# Shaping a minibinder for bleomycin resistance protein

Our target is bleomycin resistance protein: MEEYWNPMVPELSVSNFEESLNFYQNLLGFKIRNQRSNPDFAYLENEKAQIMLEQIHDTGWVTGELEYPLGRGVNFQIELTDISPILERLNAANVVLYREPNENWYDEGNVLSGQREFLVQDPDGYLLRFTQYLGEKPQVLY

Our starting minibinder is: MKLSKRQRKRNRKRYRKYMRRMRKLAGQRAATSDKGDRIRLRVQITQLHQAALRNAVTPQEKADADALFAVARDGRDPSGLDLPSLN

Folding the sequences together gives this model.
């Protein structure tokens, strides 16, 4: 059976495909579904999250001149079952995070729902927000 | 709203700190062939570029930050790069 293709998959133009692929694969834990060349391209996934990377090239689909950091005005929320392995690899590699891990509990009425998250930029500056649902716990009401 | 004289001086001090750090890391990145170090340094350089831009007061400061970042992104040695804003 072929794997599911998400109905929406962002495609990121990257300045150095080899470096970006290494970052997404070896630090962020994405796996390659498909890879091509001319231009260098990879379709990546981690659980249900899917992202494509494409080497910047002369006929690429960009809407104007690229200014760094890339991806201004967007961020990508990536929910995973466990974000700790990514954090461990990023820390071991001495990668500085955009925002350190934090835990938030949201009022849902009879329960609080928990989410843990951190933010990291890739080599071109694309902002990634990794989240983990922590479940629910009873809320003490007065 | 225009920055006060005190705020402009503080921003220039911070700008120069980030630019000197970025230049140092760009030199380190150009000198290493270790793929892990090159990726780590690239991410740090991206963050320093953003920090420098947030503190840039003049058009020359912005242009210098972009020029240094382009050299660093390409993995080239910045030692010959003219950066008037750091004089």
């Amino acid at each position: 059976m072929e794997e599911y293709w998400n109905p929406m998959v962002p495609e990121l133009s990257v300045s150095n495909f080899e470096e970006s692929l290494n970052f997404y694969q070896n630090l962020l834990g994405f796996k390659i579904r498909n890879q091509r060349s001319n231009p260098d391209f990879a379709y990546l996934e981690n659980e249900k999250a899917q992202i494509m990377l494409e080497q910047i090239h002369d006929t690429g689909w960009v809407t104007g001149e690229l200014e760094y950091p890339l991806g201004r005005g967007v961020n990508f929320q990536i929910e995973l079952t466990d974000i700790s392995p990514i954090l461990e690899r990023l820390n071991a590699a001495n990668v500085v995070l955009y925002r350190e891990p934090n835990e938030n509990w949201y009022d849902e009425g009879n329960v609080l729902s928990g989410q843990r998250e951190f933010l990291v930029q890739d080599p071109d500056g694309y902002l990634l927000r990794f989240t983990q649902y922590l479940g629910e716990k009873p809320q003490v009401l007065y | 709203m225009k920055l006060s004289k005190r705020q402009r001086k503080r921003n220039r001090k911070r700008y120069r700190k980030y630019m000197r750090r970025m230049r140092k890391l760009a030199g380190q990145r150009a000198a290493t062939s270790d793929k892990g170090d090159r990726i780590r340094l690239r991410v740090q350089i991206t963050q320093l570029h953003q920090a420098a831009l947030r503190n840039a007061v003049t058009p020359q400061e912005k242009a210098d930050a972009d020029a240094l970042f382009a050299v660093a992104r390409d993995g080239r040695d910045p030692s010959g790069l003219d950066l008037p804003s750091l004089n």

Every structure and every effect on binding we discuss is a computational prediction, not a measurement.

## Mutant 1

With R to E at position 38 and V to L at position 43, the binder's predicted affinity drops far below that of the starting design, our first reference. In the reference, binder R38 forms a salt bridge with target E19, and V43 rests against target F23, V95 and P123. The mutant cannot be placed reliably, so charge repulsion and crowding remain guesses.

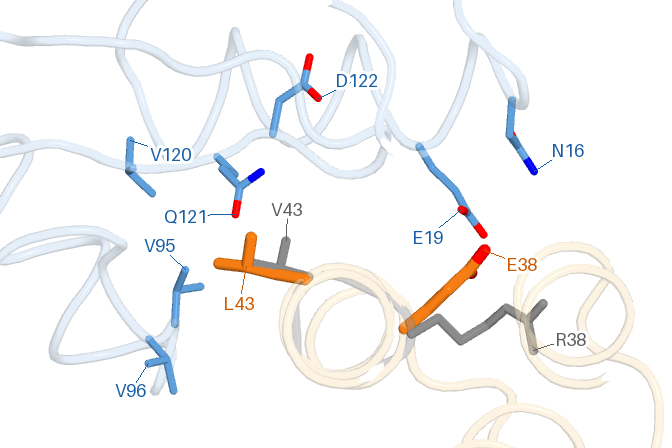
R to E at position 38 and V to L at position 43 are overlaid on the reference pose, with old side chains gray, new ones orange, and target residues, including E19 and V95, blue. The close-ups each come from a single predicted structure, whose polar contacts are dashed; the text counts only contacts that most of the models share.

## Mutant 2

Q to M at position 50 and R to A at position 73 are together expected to lower affinity. Binder Q50, on helix 2, touches target P69 and hydrogen-bonds to target Q121, while R73, on helix 3, lies against target Y68. Neither replacement keeps the polar group, but without a dependable model of the complex we cannot say what matters.

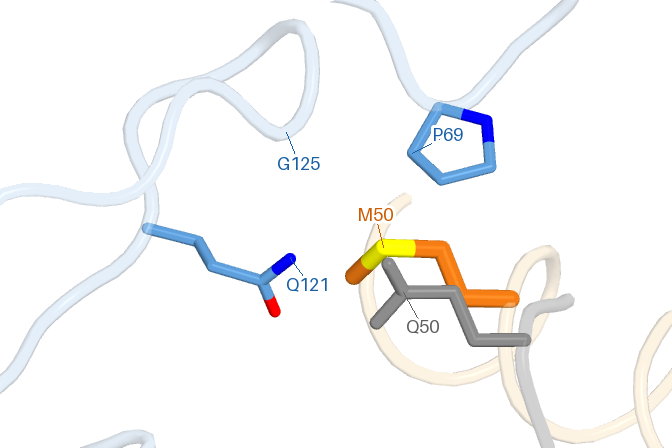
Q to M at position 50 is shown with target P69, Q121 and G125.

## Mutant 3

Relative to the reference, Q to T at position 50 raises predicted affinity greatly. Threonine keeps the hydrogen bond to target Q121 and lets go of target P69. Nearby, binder T46 now meets target Q121 and binder R54 hydrogen-bonds to target Y98, although binder Q47 loses its bond to the backbone of target V96. Perhaps the shorter polar side chain lets helix 2 settle more comfortably. This becomes our reference.

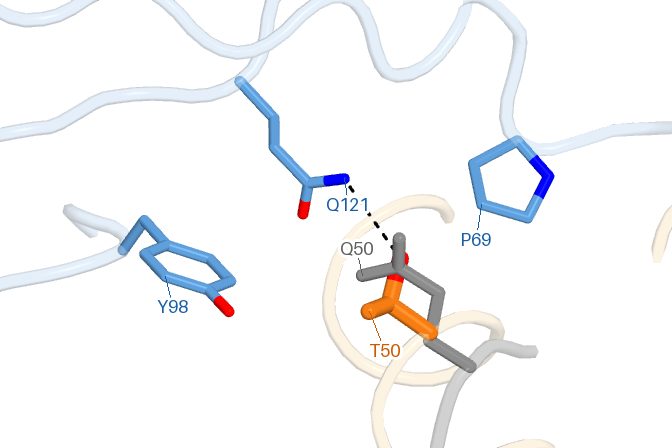
Q to T at position 50 is shown with target P69, Y98 and Q121.

## Mutant 4

The mutant with V to S at position 43 is predicted to bind worse than the reference. Of valine's three target partners, F23, V95 and P123, serine keeps only V95, and binder I39 also loses target F23. A small polar group probably covers this hydrophobic patch poorly.

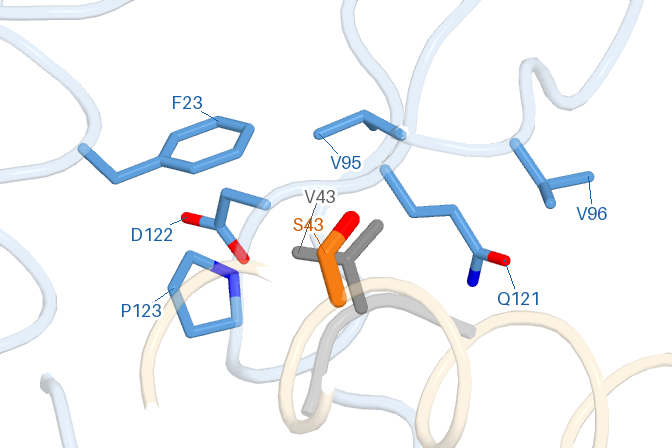
V to S at position 43 appears among target F23, V95 and P123.

## Mutant 5

Under R to P at position 29 and R to L at position 73, computed affinity falls sharply. The mutations remove the helix 1 arginine that pairs with target E19 and the helix 3 arginine that leans on target Y68. Proline might also disturb helix 1, but no trustworthy pose emerges to test that idea.

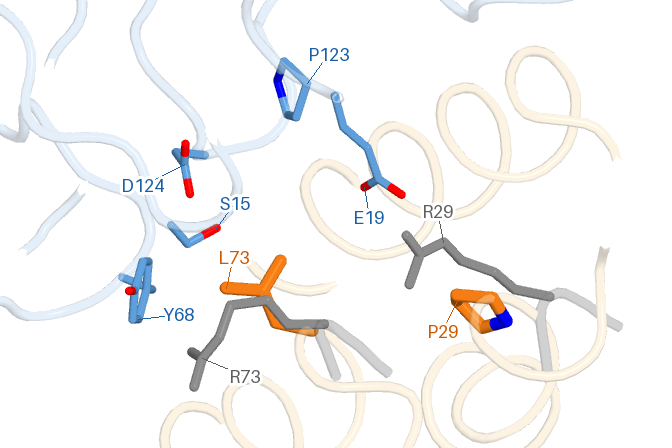
R to P at position 29 and R to L at position 73 appear with target S15, E19 and Y68.

## Mutant 6

We expect R to L at position 42, with R to V at position 54, to weaken binding. Binder R42 has a rich network on the target: salt bridges to E19 and D124, and hydrogen bonds to S15 and the P123 backbone. Leucine retains only the packing against P123. Binder V54 loses the bond to target Y98, and binder T46 slips off target Q121. Either mutation could be responsible.

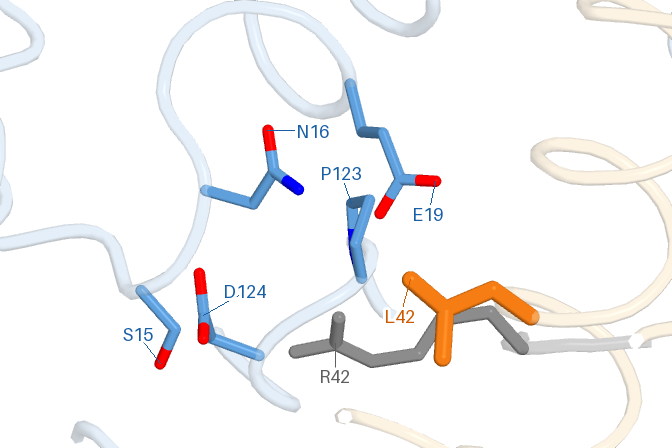
R to L at position 42 is shown with target S15, E19, P123 and D124.

## Mutant 7

Compared with the reference, R to M at position 42 plus V to Y at position 43 lowers modelled affinity steeply. The binder shifts: both new side chains meet target Y68, and the tyrosine also reaches target D122 and P123. Binder I39 leaves target N22 and F23, and binder R40 leaves target N94. The aromatic ring may be too large for valine's site.

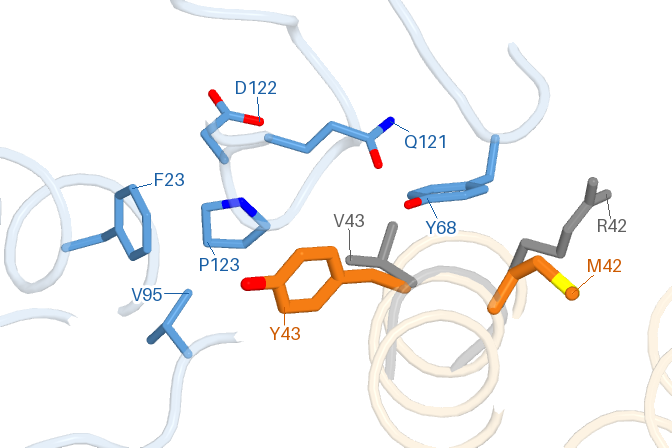
R to M at position 42 and V to Y at position 43 appear near target F23, Y68 and P123, with the old binder overlaid on the new pose.

## Mutant 8

The form carrying K to L at position 35 and R to I at position 42 outperforms the reference in the prediction. Binder L35 trades a salt bridge with target E18 for packing against target E18 and N22. Binder I42 gives up arginine's polar network but stays on target P123, and the bridge from binder R38 to target E19 reappears.

So that network is dispensable here, possibly because nonpolar side chains cost less to take out of water. We cannot divide the credit, and both mutations enter the reference.

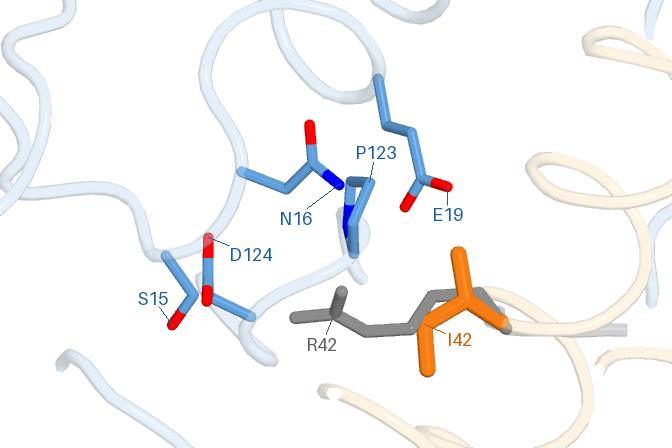
R to I at position 42 is shown with target S15, E19, P123 and D124.

## Mutant 9

With T to Y at position 50 and R to I at position 73, predicted affinity plunges. In the reference, binder T50 hydrogen-bonds to target Q121 and binder R73 contacts target Y68. Tyrosine may be too bulky where threonine fits, but the mutant's placement is too uncertain to tell.

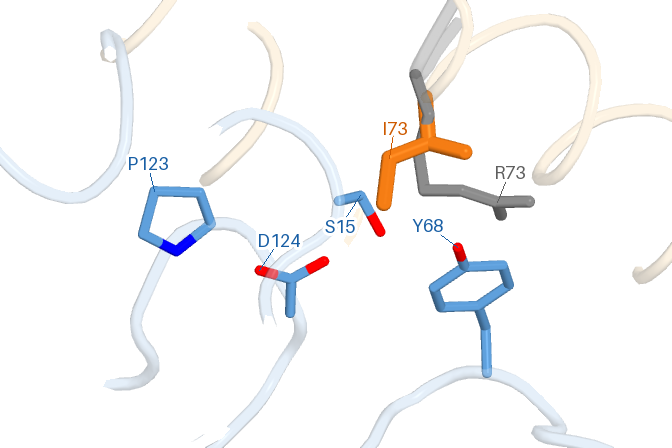
R to I at position 73 appears beside target S15, Y68, P123 and D124.

## Mutant 10

G to M at position 36 and Q to A at position 44 are expected to raise affinity. Glycine has no stable contact, whereas methionine reaches target L27 and A93. Alanine gives up a hydrogen bond to the backbone of target N94 and only grazes target V96. Binder R73 gains target S15, while binder R40 loses target A93. The added hydrophobic coverage plausibly outweighs the losses, though neither mutation is tested alone. We carry both into the reference.

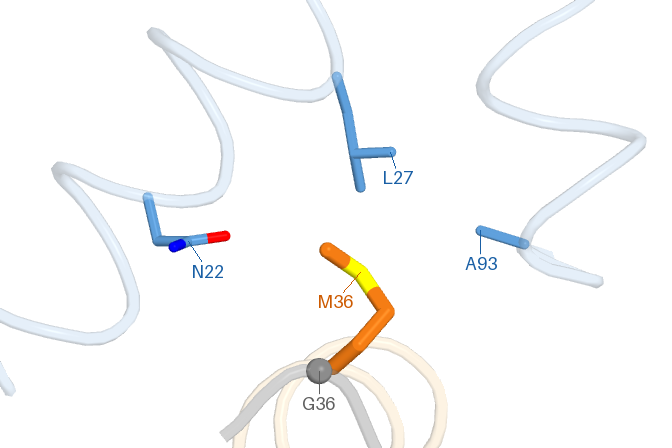
G to M at position 36 is shown with target N22, L27 and A93.

## Mutant 11

T to V at position 46 keeps predicted affinity near the reference level. Valine has threonine's shape without its hydroxyl, so it loses the hydrogen bond to the backbone of target P123 but fits against target Q121 and P123. The trade seems about even, and we keep threonine.

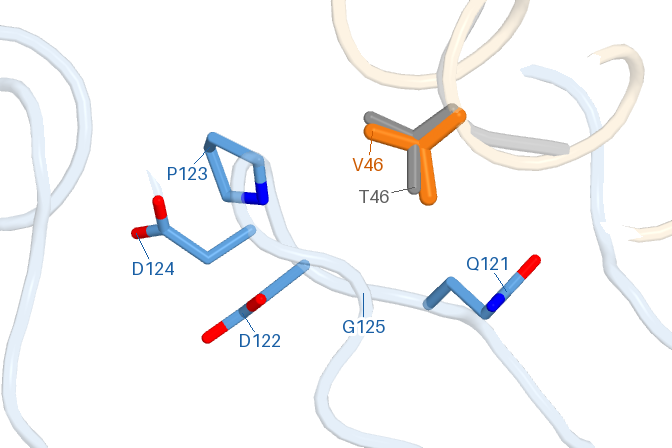
T to V at position 46 appears beside target Q121 through G125.

## Mutant 12

The mutant with R to L at position 40 and R to F at position 54 is computed to bind worse than the reference. Binder position 40 moves from target N94 and V95 to target A93, while position 54 only brushes target Y98 either way. Notice the neighbours: binder M36 loses target L27 and A93, and binder V43 loses target V95. Leucine may be competing with methionine for space.

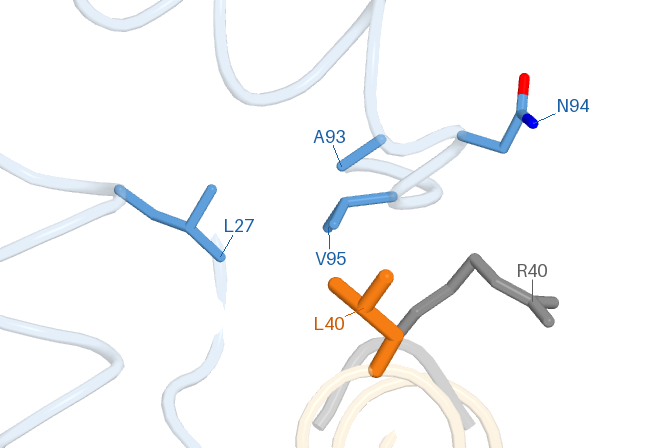
R to L at position 40 is shown with target L27, A93, N94 and V95.

## Mutant 13

Under L to F at position 35 and R to S at position 73, modelled affinity declines. Phenylalanine keeps target E18 and N22 and adds E19, but serine loses target Y68 and hardly reaches target S15. Binder M36 also parts from target A93, and binder R40 from target V95. Whatever the larger ring adds apparently fails to offset these losses.

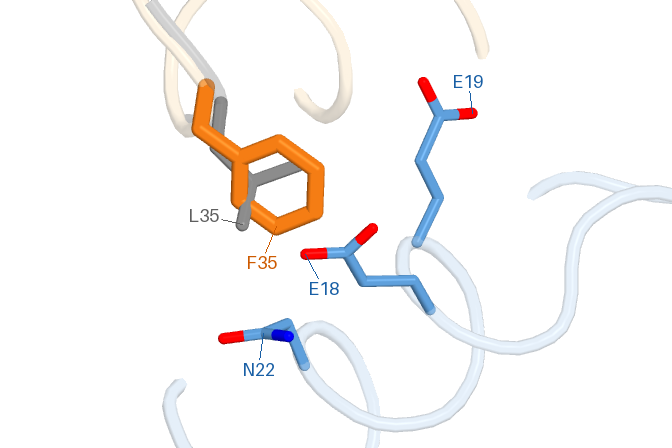
L to F at position 35 appears beside target E18, E19 and N22.

## Mutant 14

Q to M at position 47 and K to Y at position 62 are expected to leave affinity about the same. Methionine stays against target Y98 and swaps a hydrogen bond to the target's L97 backbone for contact with its V96. Tyrosine loses lysine's salt bridge to target E67 and finds no lasting partner. The effects may be small or may cancel, and the reference stands.

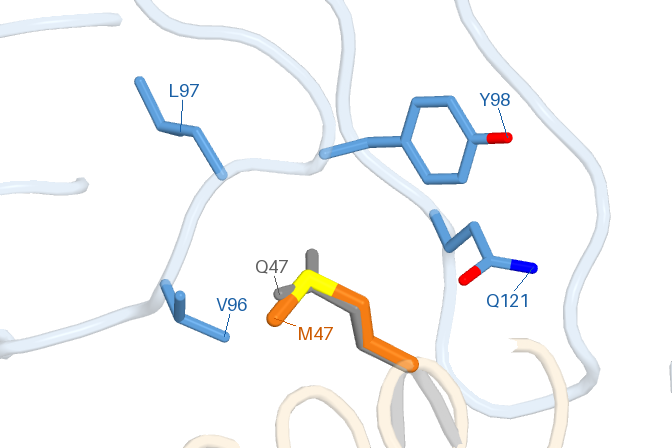
Q to M at position 47 is shown with target V96, L97 and Y98.

## Mutant 15

Taking the reference as our baseline, R to N at position 38 holds predicted affinity roughly level. The salt bridge with target E19 dwindles to a faint contact, and binder R40 loses target V95. That bridge seems to contribute little, perhaps because binder R29 also pairs with target E19. We retain arginine.

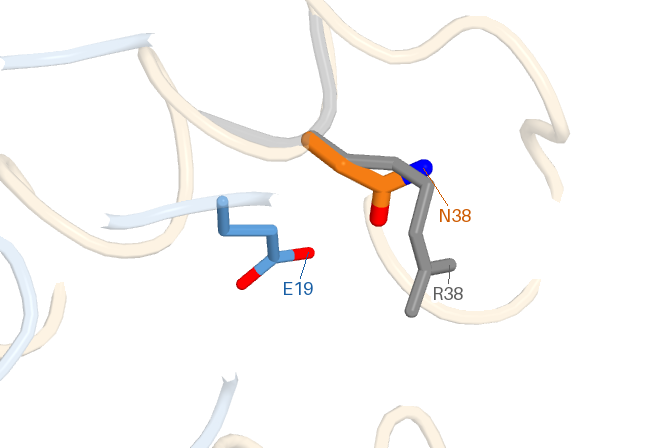
R to N at position 38 appears beside target E19.

## Mutant 16

The form with R to P at position 38 is predicted to perform far worse than the reference. Proline scarcely meets target E19, but the same is true of asparagine, so the missing bridge is a poor explanation. More likely proline, which lacks a backbone NH, distorts helix 2. Consistent with that, binder L35 loses target E18 and binder M36 loses target A93.

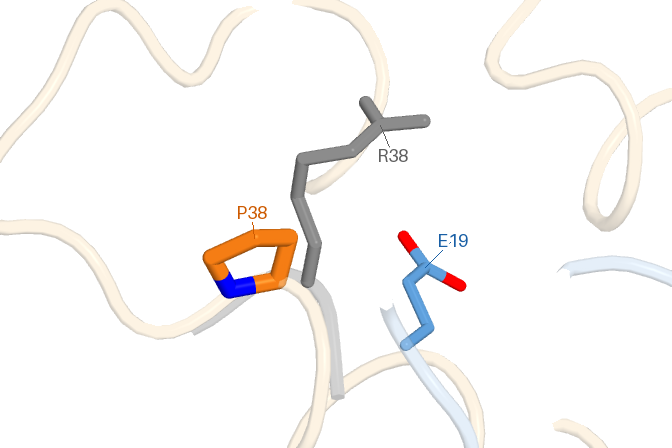
R to P at position 38 appears beside target E19.

## Mutant 17

With R to E at position 29 and R to K at position 73, computed affinity goes down. Binder E29 loses the salt bridge to target E19. Binder K73 stays on target Y68, hydrogen-bonds to target S15 and forms a salt bridge with target D124. Since lysine looks well accommodated, we might suspect the charge reversal near an acidic surface, though the pair does not isolate it.

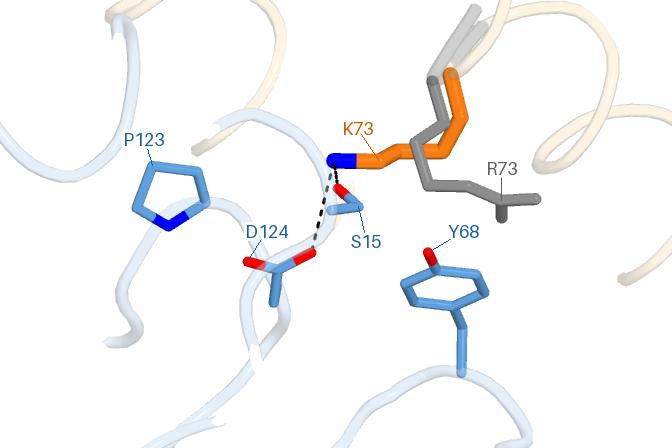
R to K at position 73 is shown with target S15, Y68 and D124.

## Mutant 18

T to F at position 46 and F to L at position 69 are expected to reduce affinity. Binder F46 loses threonine's hydrogen bond and spreads over target Y68, P69 and P123 through G125, while binder L69 keeps target Y68. Binder Q47 gains target V96, and binder R73 gains a hydrogen bond to target Y68. However, binder V43 loses target F23 and P123, and binder H49 loses target Y68. The new ring seems to make contacts at its neighbours' expense.

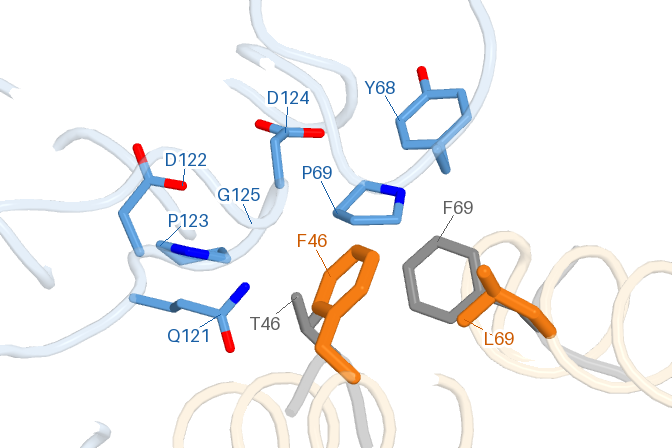
T to F at position 46 and F to L at position 69 appear with target Y68, P69 and Q121 through G125.

## Mutant 19

Against the reference, I to M at position 39 with V to N at position 43 lowers predicted affinity severely. Methionine keeps target E19 and F23 but exchanges N22 for L27, and asparagine holds only target F23. Binder M36 loses target L27 and A93, and binder R40 loses target N94, although binder Q47 gains packing and a backbone hydrogen bond at target V96. As with serine, a polar residue at position 43 probably suits this patch poorly, and methionine may add to the cost.

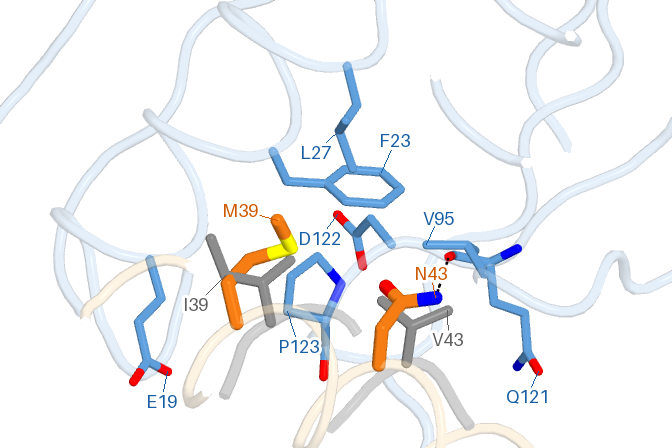
I to M at position 39 and V to N at position 43 appear with target F23, L27, V95 and P123.

## The resulting design

Our best design is mutant 10, predicted to bind far better than the start. It combines K to L at position 35, G to M at position 36, R to I at position 42, Q to A at position 44 and Q to T at position 50.

Its sequence is: MKLSKRQRKRNRKRYRKYMRRMRKLAGQRAATSDLMDRIRLIVAITQLHTAALRNAVTPQEKADADALFAVARDGRDPSGLDLPSLN

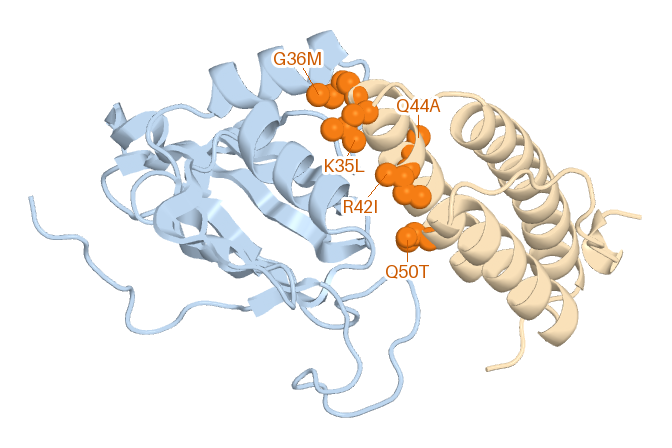
The whole complex shows the target in pale blue and the binder in pale orange, with side chains that differ from the start as orange spheres.

## What this target wants

The predictions favor a hydrophobic face on binder helix 2: L35 against target E18 and N22, M36 against target L27 and A93, I39 against target F23, I42 against target P123, and V43 among target F23, V95 and P123. The support for binder L35, M36 and I42 comes from paired mutations.

Further along, they favor compact side chains. Threonine at position 50, hydrogen-bonded to target Q121, gives the clearest single gain, and position 46 accepts threonine or valine. Around this core, the favored design keeps binder H49, F69 and R73 on target Y68, binder R40 on target N94 and V95, and binder R29 paired with target E19. The positive charge at position 38 appears optional.

Finally, the predictions argue against proline within the binding helix and polar residues at position 43. More tentatively, since the evidence comes from pairs, they disfavor acidic residues facing target E19, uncharged replacements for binder R73, and aromatic rings at binder positions 43, 46 and 50.